A single tryptophan sits among the strands that form the binding site on bacterial RNA 2',3'-cyclic phosphodiesterase. Beside it runs a glycine-rich strand whose backbone is open to pairing, flanked by hydrophobic and charged side chains.

The target sequence is: MRTFVALEIPDWYAGEVADFVRSFGPTVEGRFTPPENYHVTLAFLGNTPEPAVRQVMDVLDELIRIATPATLTPEGLGTFGRPHDCTLWLGFKRTDELDDLARDLRERLSARGIPFDEKRFMPHLTLARRVQLPEGSLPAAGFPGRCRTARVTLFKSTLQPEGASYQPLYTVELPDLPR

The starting design, a 75-residue minibinder, is: EDEVTVEVEDEDGQKVKLTLRVVDDNIVVEFDTDDEHVIIWFPFGGMSLEEILEYVQDEFGLSDEAFDDFLERLR

Here is the predicted structure of the unmutated complex.
């Protein structure tokens, strides 16, 4: 099965991101991500055999002991790909908690021999795919606020004619480490 | 000038074209290689130019030497 590990986006924040997208969306052609599918990928595993899926669940359980919730602070808009066929995303500030979470996850996957896409971690939330950028600038005003998020989920990804479908397979909630 | 482009090599020897420009109220960074094309719009009032340049070095894996070459061309 195709899988990835991501930070979940709370419904209230998904709403704020959706409001932000509406502020410029009519000027941008593309396939916009439904807000219920918003997430921040920590690791993309691709084709993942059943035994490896169980090992990833064990990795997520281990993260509970060492990681805390992450704060997502928007930092700008970006794209992957050529301007006439690209992926548009919202970028987030790198923080120690977020970088450590991604690193700790990836190191544990590597230690178990679980393959994942080893491209550098660039925290982002995909807003739209197959985007054709306008010839002018993208207006970048009214960015969403900060969001503290604690849920790390292993998702199964299935391609369907109308787009990707994401099924949660396993979720952990990172604890606040109180004083 | 409001735009600077350099061509450098990363740690793996891949050719990287890096452009920094100002468009409206944004600092825009464009990262272009054979394998990927990334554009980021950093709005004014957020990160400083220095913070953006450090972000670019870290995110795109620029060696100190390649980054220093980029900085020299910004002058």
């Amino acid at each position: 099965m195709r899988t990835f590990v991501a930070l979940e986006i709370p419904d209230w924040y998904a709403g704020e991101v959706a409001d932000f997208v509406r502020s410029f969306g009519p000027t941008v052609e593309g396939r916009f991500t439904p807000p219920e599918n918003y997430h921040v990928t920590l690791a993309f595993l691709g084709n993942t055999p059943e035994p490896a899926v169980r090992q990833v669940m064990d990795v997520l359980d281990e993260l509970i002991r060492i990681a805390t919730p992450a704060t997502l602070t928007p930092e700008g808009l970006g794209t992957f790909g050529r301007p006439h066929d690209c992926t548009l995303w919202l970028g987030f500030k790198r923080t120690d908690e977020l970088d450590d979470l991604a690193r700790d996850l990836r190191e544990r996957l590597s230690a178990r021999g679980i393959p994942f896409d080893e491209k550098r971690f660039m925290p982002h939330l995909t807003l739209a795919r197959r985007v054709q950028l306008p010839e002018g600038s993208l207006p970048a005003a009214g960015f969403p606020g900060r969001c503290r998020t604690a849920r790390v989920t292993l998702f199964k990804s299935t391609l369907q004619p109308e787009g990707a479908s994401y099924q949660p397979l396993y979720t952990v909630e990172l604890p606040d480490l109180p004083r | 000038e409001d735009e600077v482009t350099v061509e450098v090599e990363d740690e793996d020897g891949q050719k990287v074209k890096l452009t920094l420009r100002v468009v409206d109220d944004n600092i825009v960074v464009e990262f272009d290689t054979d394998d990927e094309h990334v554009i980021i719009w950093f709005p004014f009032g957020g990160m400083s130019l220095e913070e953006i340049l450090e972000y670019v070095q870290d995110e795109f894996g620029l060696s100190d030497e390649a980054f220093d070459d980029f900085l020299e061309r910004l002058r």

All structures and outcomes described here are computed predictions, and none has been checked by experiment.

The binder lays its fourth strand along target residues Leu77 to Gly81, next to that tryptophan, Trp89, while its first helix reaches the target's Arg94 and Met122. Each design mutates the best design so far and is compared with it. Residues named below with numbers up to 61 are the binder's, and those from 75 onward are the target's.

## Design 1: positions 37, 40 and 42

The mutations are histidine 37 to asparagine, isoleucine 40 to leucine and phenylalanine 42 to tryptophan, all in the fourth strand. His37 pairs with the target's Gly81 and contacts Arg82 and Pro83, Ile40 rests on Trp89, and Phe42 on Glu75. Predicted binding is reduced. The binder cannot be placed reliably, so contacts offer no explanation, and the mutations are dropped.

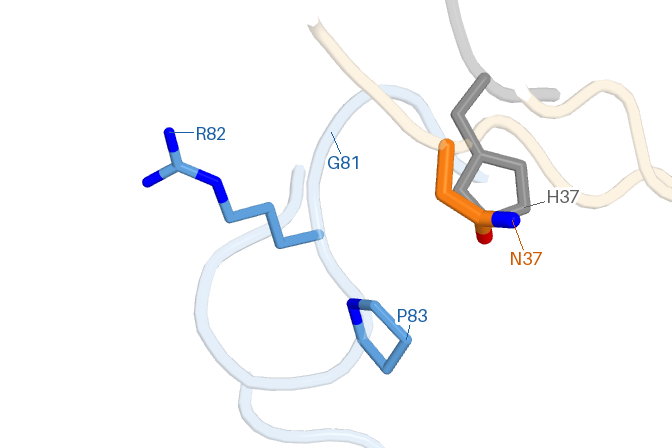
Histidine 37 to asparagine near Gly81, Arg82 and Pro83, with the old side chain gray, the new one orange and target residues blue. Only one of the repeated predictions is pictured each time, with dashes for its possible hydrogen bonds; some don't hold up in repeat predictions, and the text doesn't count them.

## Design 2: position 55

In the first helix, the mutation is tyrosine 55 to arginine. The tyrosine only grazes the target's Glu75 and Met122. Computed binding goes up sharply, and the mutation is carried forward. Arg55 forms a salt bridge with Glu75 and lies against Arg94, while Asn26 and Pro43 gain contacts along the target loop spanning Leu138 to Ala140. Pairing with the acid probably outweighs the repulsion between the neighboring arginines.

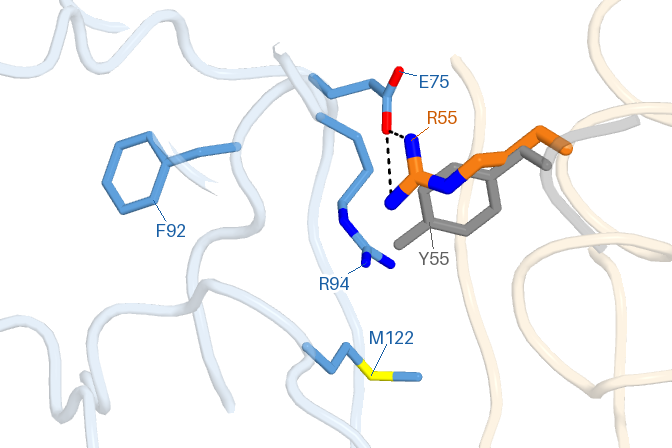
Tyrosine 55 to arginine, with target Glu75, Phe92, Arg94 and Met122.

## Design 3: position 41

This design changes tryptophan 41 to serine. The tryptophan pairs its backbone with the target's Leu77 and nestles against Leu77, Gly78, Thr79, Leu133 and Leu138. The design underperforms badly in silico and is discarded. No dependable binding geometry emerges, plausibly because a small polar side chain cannot cover the largely hydrophobic surface beneath the indole ring.

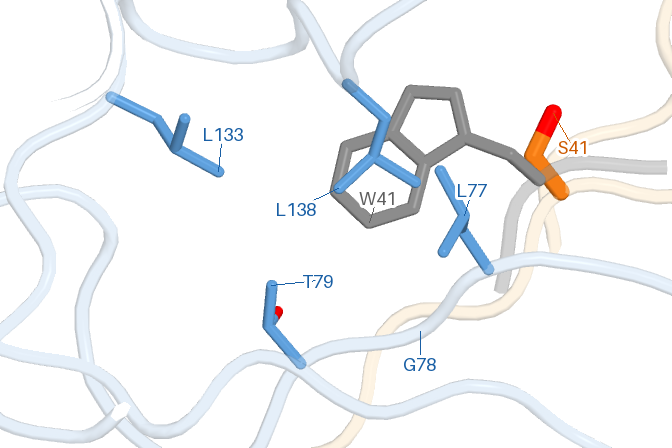
Tryptophan 41 to serine, with target Leu77, Thr79, Leu133 and Leu138.

## Design 4: positions 37, 39 and 59

Histidine 37 to tyrosine comes with isoleucine 39 to threonine and glutamate 59 to glutamine. His37 and Ile39 pair with the target backbone at Gly81 and Thr79, His37 also hydrogen-bonds to Arg82, and Glu59 forms a salt bridge with Arg94. The result is expected to be a stronger binder and becomes the best design so far.

Strand pairing persists, though Tyr37 lacks the bond to Arg82. Gln59 hydrogen-bonds to Arg94 and the Phe121 backbone, while the binder's Asp58 takes over the salt bridge. This rearranged polar network may help, but no mutation can be credited separately.

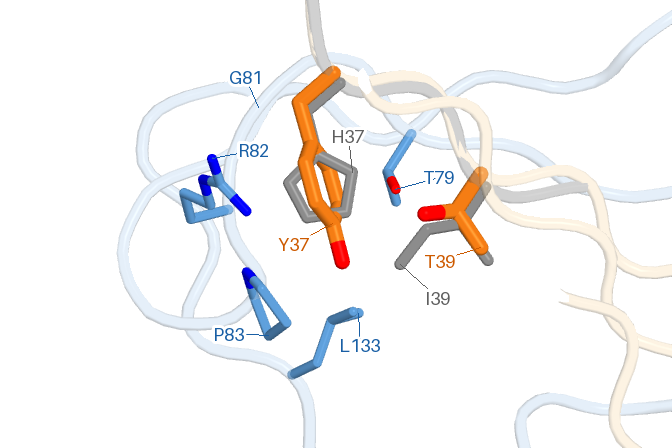
Histidine 37 to tyrosine and isoleucine 39 to threonine, with target Thr79, Gly81 and Arg82.

## Design 5: position 37

The mutation tyrosine 37 to tryptophan enlarges a ring lying against the target's Gly81 and Arg82. Computed binding goes down steeply, so tyrosine stays. Trp37 keeps the local contacts, but Trp41 loses its hold on Gly78, Thr79 and Leu133. The bulkier ring may disturb how the rest of the strand sits.

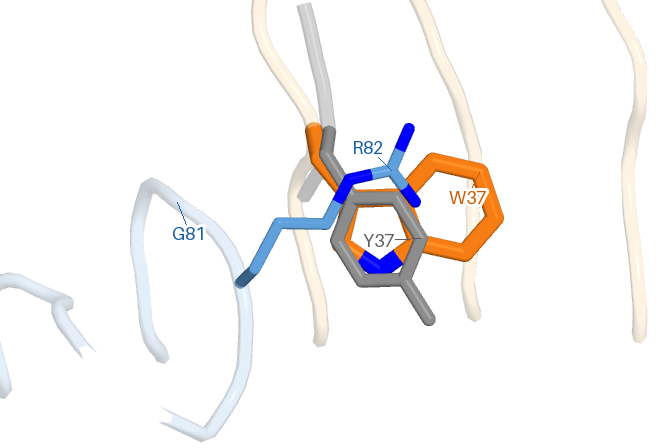
Tyrosine 37 to tryptophan, with target Gly81 and Arg82.

## Design 6: position 41

Tryptophan 41 to serine recurs, now alongside Tyr37, Thr39 and Gln59. Here too the tryptophan spans the target's strand, Leu133 and Leu138. Predicted binding is greatly reduced, and tryptophan is retained. Ser41 preserves the backbone bond to Leu77 but packs only against Leu138, and binder contacts with Ser137 fall away. Strand pairing alone thus seems insufficient without the large side chain.

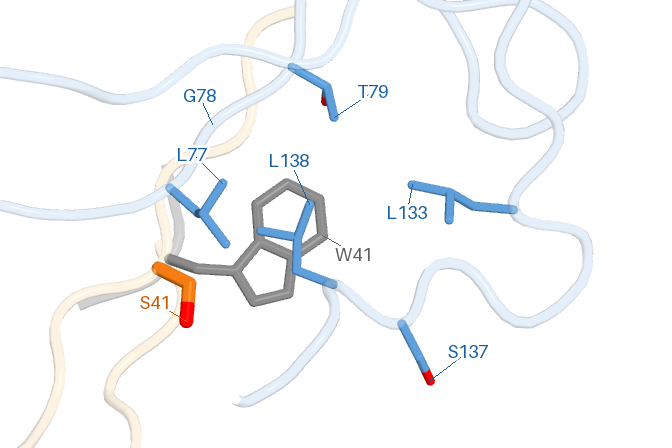
Tryptophan 41 to serine, with target Leu77, Leu133, Ser137 and Leu138.

## Design 7: positions 24, 39 and 60

The mutations are aspartate 24 to glutamate, threonine 39 to isoleucine and phenylalanine 60 to isoleucine. Loop residue Asp24 touches the target's Ser137, Thr39 pairs with Thr79, and Phe60 leans from the helix onto Met122. This design is expected to be a much weaker binder and is set aside. Glu24 and Ile39 keep their predecessors' contacts, but Ile60 leaves Met122, and Asp58 and Gln59 lose their bonds to Arg94. A loosened helix is a possible cause.

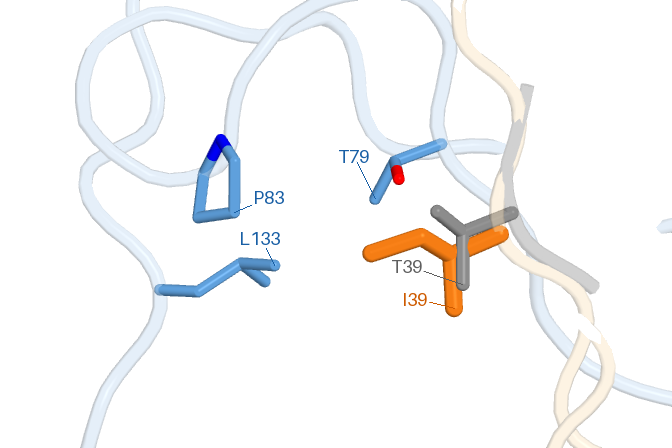
Threonine 39 to isoleucine, with target Thr79, Pro83 and Leu133.

## Design 8: positions 38, 43 and 60

This design combines valine 38 to methionine, proline 43 to phenylalanine and phenylalanine 60 to glutamine. On the target, Val38 touches Phe80 and Met122, Pro43 meets Ala140 and Phe143, and Phe60 adjoins Met122. In silico it underperforms by a wide margin and is not kept. Met38 moves to Gly81 and Pro83, Phe43 turns to Glu75, and Gln60 merely brushes Arg120. Each abandons its hydrophobic partners, so any could contribute to the loss.

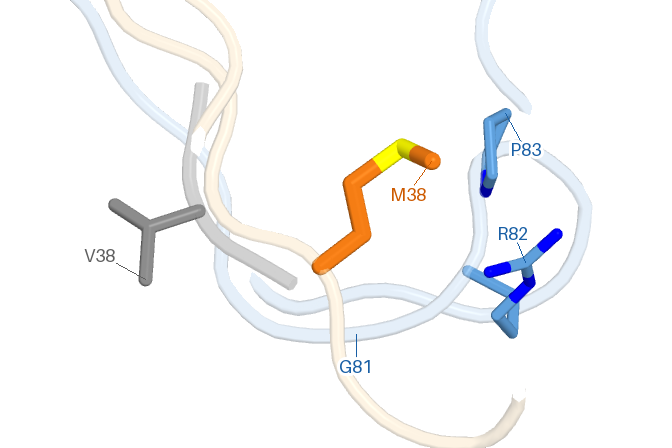
Valine 38 to methionine, with the old binder overlaid on the new pose beside target Gly81, Arg82 and Pro83.

## Design 9: positions 37, 39 and 42

The fourth strand receives tyrosine 37 to tryptophan, threonine 39 to tyrosine and phenylalanine 42 to arginine. The original residues contact the target's Gly81, Thr79 and Glu75, respectively. Computed binding goes far down, and the mutations are dropped. The binder shifts so that residues 38, 40 and 42 make the backbone bonds formerly made by 37, 39 and 41. Because side chains alternate between the faces of a strand, this slip in register probably presents them to less suitable surfaces.

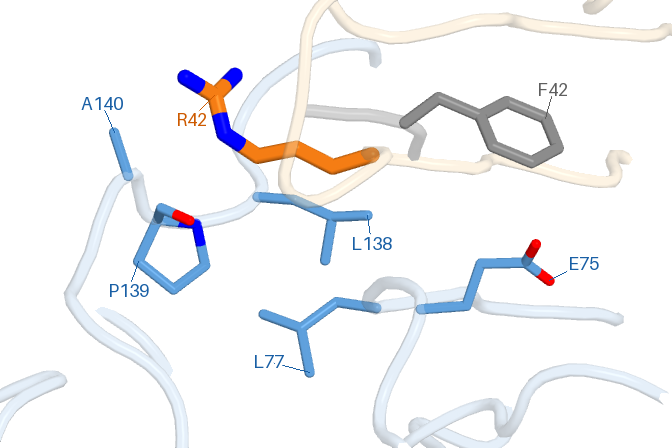
Phenylalanine 42 to arginine, with target Glu75, Leu77, Leu138, Pro139 and Ala140.

## Design 10: positions 38, 40 and 47

Valine 38 to serine accompanies isoleucine 40 to valine and, in a loop, methionine 47 to leucine. Val38 touches the target's Phe80 and Met122, Ile40 touches Trp89, and Met47 touches Glu75. Predicted binding is reduced, leaving the best design so far in place. Those contacts survive except the one with Met122, but Trp41 slips off Gly78, Thr79 and Leu133. Smaller side chains may support the strand less well.

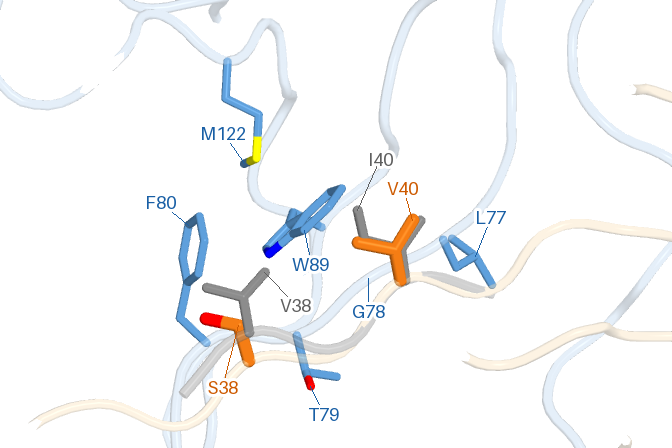
Valine 38 to serine and isoleucine 40 to valine, with target Phe80, Trp89 and Met122.

## Design 11: positions 55, 60 and 61

The mutations are arginine 55 to leucine, phenylalanine 60 to tyrosine and, just past the helix, glycine 61 to serine. Arg55 bridges to the target's Glu75, Phe60 rests on Met122, and Gly61 skims Arg120. A far weaker binder is expected, and none is retained. Ser61 gains a hydrogen bond to Arg120, but Leu55 and Tyr60 scarcely reach the target. Losing the salt bridge and the Met122 packing likely outweighs that gain.

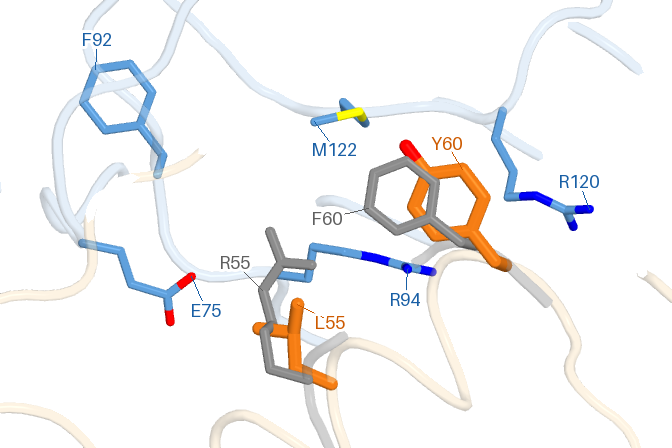
Arginine 55 to leucine and phenylalanine 60 to tyrosine, with target Glu75, Arg94, Arg120 and Met122.

## Design 12: positions 23, 43 and 55

Here the mutations are valine 23 to isoleucine, proline 43 to isoleucine and arginine 55 to glutamate. Val23, in the second strand, contacts the target's Ser137, Pro43 meets Ala140 and Phe143, and Arg55 pairs with Glu75. The design strongly underperforms in silico and is discarded. Glu55 puts a negative charge beside Glu75, Ile43 misses Ala140, and Asn26 loses its hydrogen bonds to the target loop. Charge repulsion is a likely contributor, though it is not isolated.

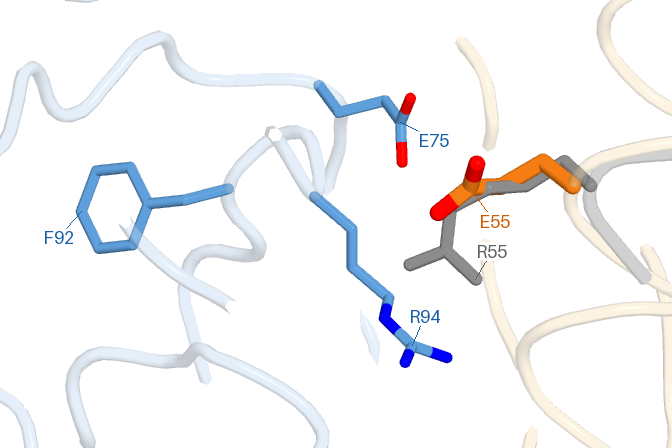
Arginine 55 to glutamate, with target Glu75, Phe92 and Arg94.

## Design 13: positions 37, 39 and 41

Tyrosine 37 to glutamate, threonine 39 to aspartate and tryptophan 41 to isoleucine alter the residues paired with the target's Gly81, Thr79 and Leu77. Predicted binding is severely reduced, and the mutations are dropped. The binder's placement is too uncertain to assign contacts. Removing the indole may suffice, as the serine variants suggest, and aspartate is also generally a poor strand former.

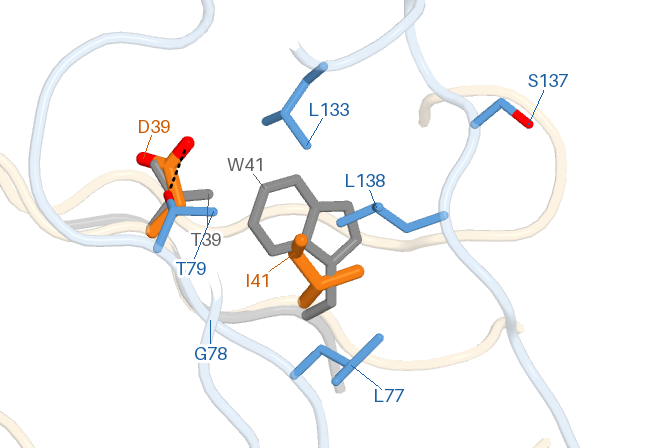
Tryptophan 41 to isoleucine and threonine 39 to aspartate, with target Leu77, Thr79, Leu133 and Leu138.

## Design 14: positions 31, 40 and 58

Phenylalanine 31 to valine joins isoleucine 40 to methionine and aspartate 58 to glutamate. Phe31, in the third strand, has no lasting target contact, whereas Ile40 touches Trp89 and Asp58 forms a salt bridge with Arg94. The design outperforms the best design so far in silico and replaces it.

Val31 remains off the interface, Met40 stays on Trp89, and Glu58 lies against Arg94 without the salt bridge. Gln59 also loses its bond to Arg94. These contacts do not explain the gain, although flexible methionine might fit the tryptophan more comfortably.

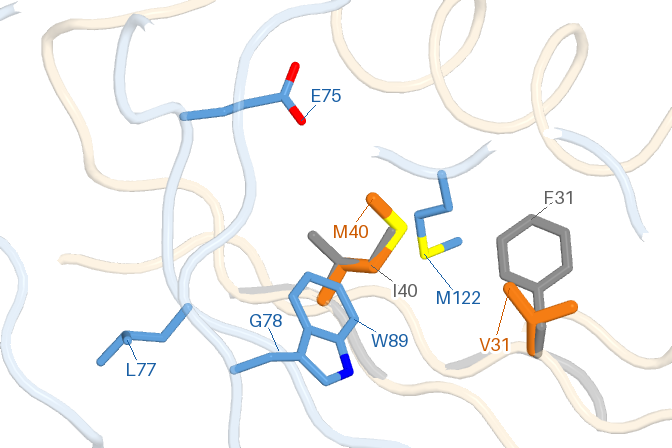
Isoleucine 40 to methionine and phenylalanine 31 to valine, with target Leu77, Trp89 and Met122.

## Design 15: position 25

The mutation aspartate 25 to glycine affects a loop residue that hardly reaches the target's Ala140. Predicted binding is essentially unchanged, and aspartate stays. Gly25 is equally peripheral, suggesting that this side chain contributes little.

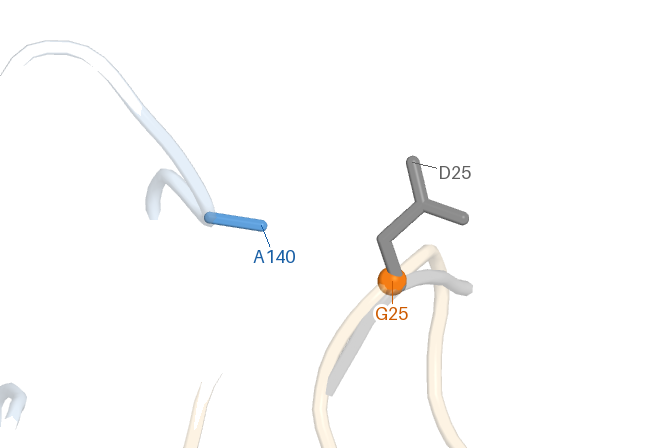
Aspartate 25 to glycine, with target Ala140.

## Design 16: position 32

In the third strand, aspartate 32 to glutamate lengthens a residue salt-bridged to the target's Arg82. Computed binding holds about level, and the mutation is not adopted. Glu32 makes the same bridge, so either acid appears to serve.

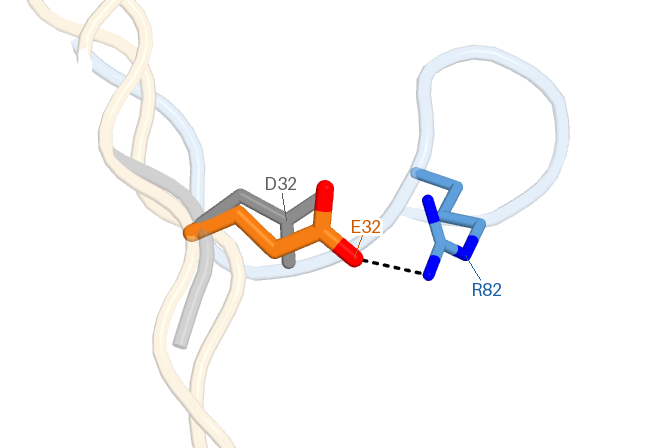
Aspartate 32 to glutamate, with target Arg82.

## The resulting interface

Design 14 is the best overall, with a confidently modelled interface and predicted binding far above that of the start. It carries Val31, Tyr37, Thr39, Met40, Arg55, Glu58 and Gln59.

Its sequence is: EDEVTVEVEDEDGQKVKLTLRVVDDNIVVEVDTDDEYVTMWFPFGGMSLEEILERVQEQFGLSDEAFDDFLERLR

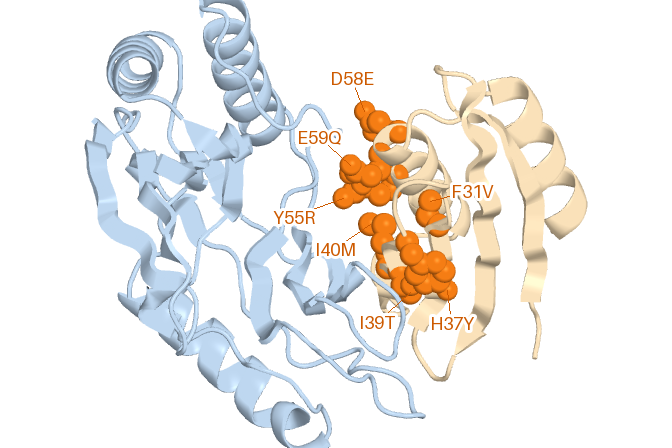
The final complex, with the target pale blue, the binder pale orange and side chains that differ from the start as orange spheres.

The predictions favor a binder strand paired through positions 37, 39 and 41 with the target's Gly81, Thr79 and Leu77. Single mutations give the clearest support for tryptophan at 41, covering the leucine-rich patch, for arginine at 55, facing Glu75, and for tyrosine over tryptophan at 37. Either acid suits position 32, opposite Arg82.

Combined mutations more tentatively favor hydrophobic residues at 38 and 40 against Phe80 and Trp89, proline at 43 against Ala140 and Phe143, and glutamine at 59 and phenylalanine at 60 beside Met122. The predictions disfavor shrinking residue 41, removing or reversing the positive charge at 55, and sets of bulky strand substitutions that shift the pairing register.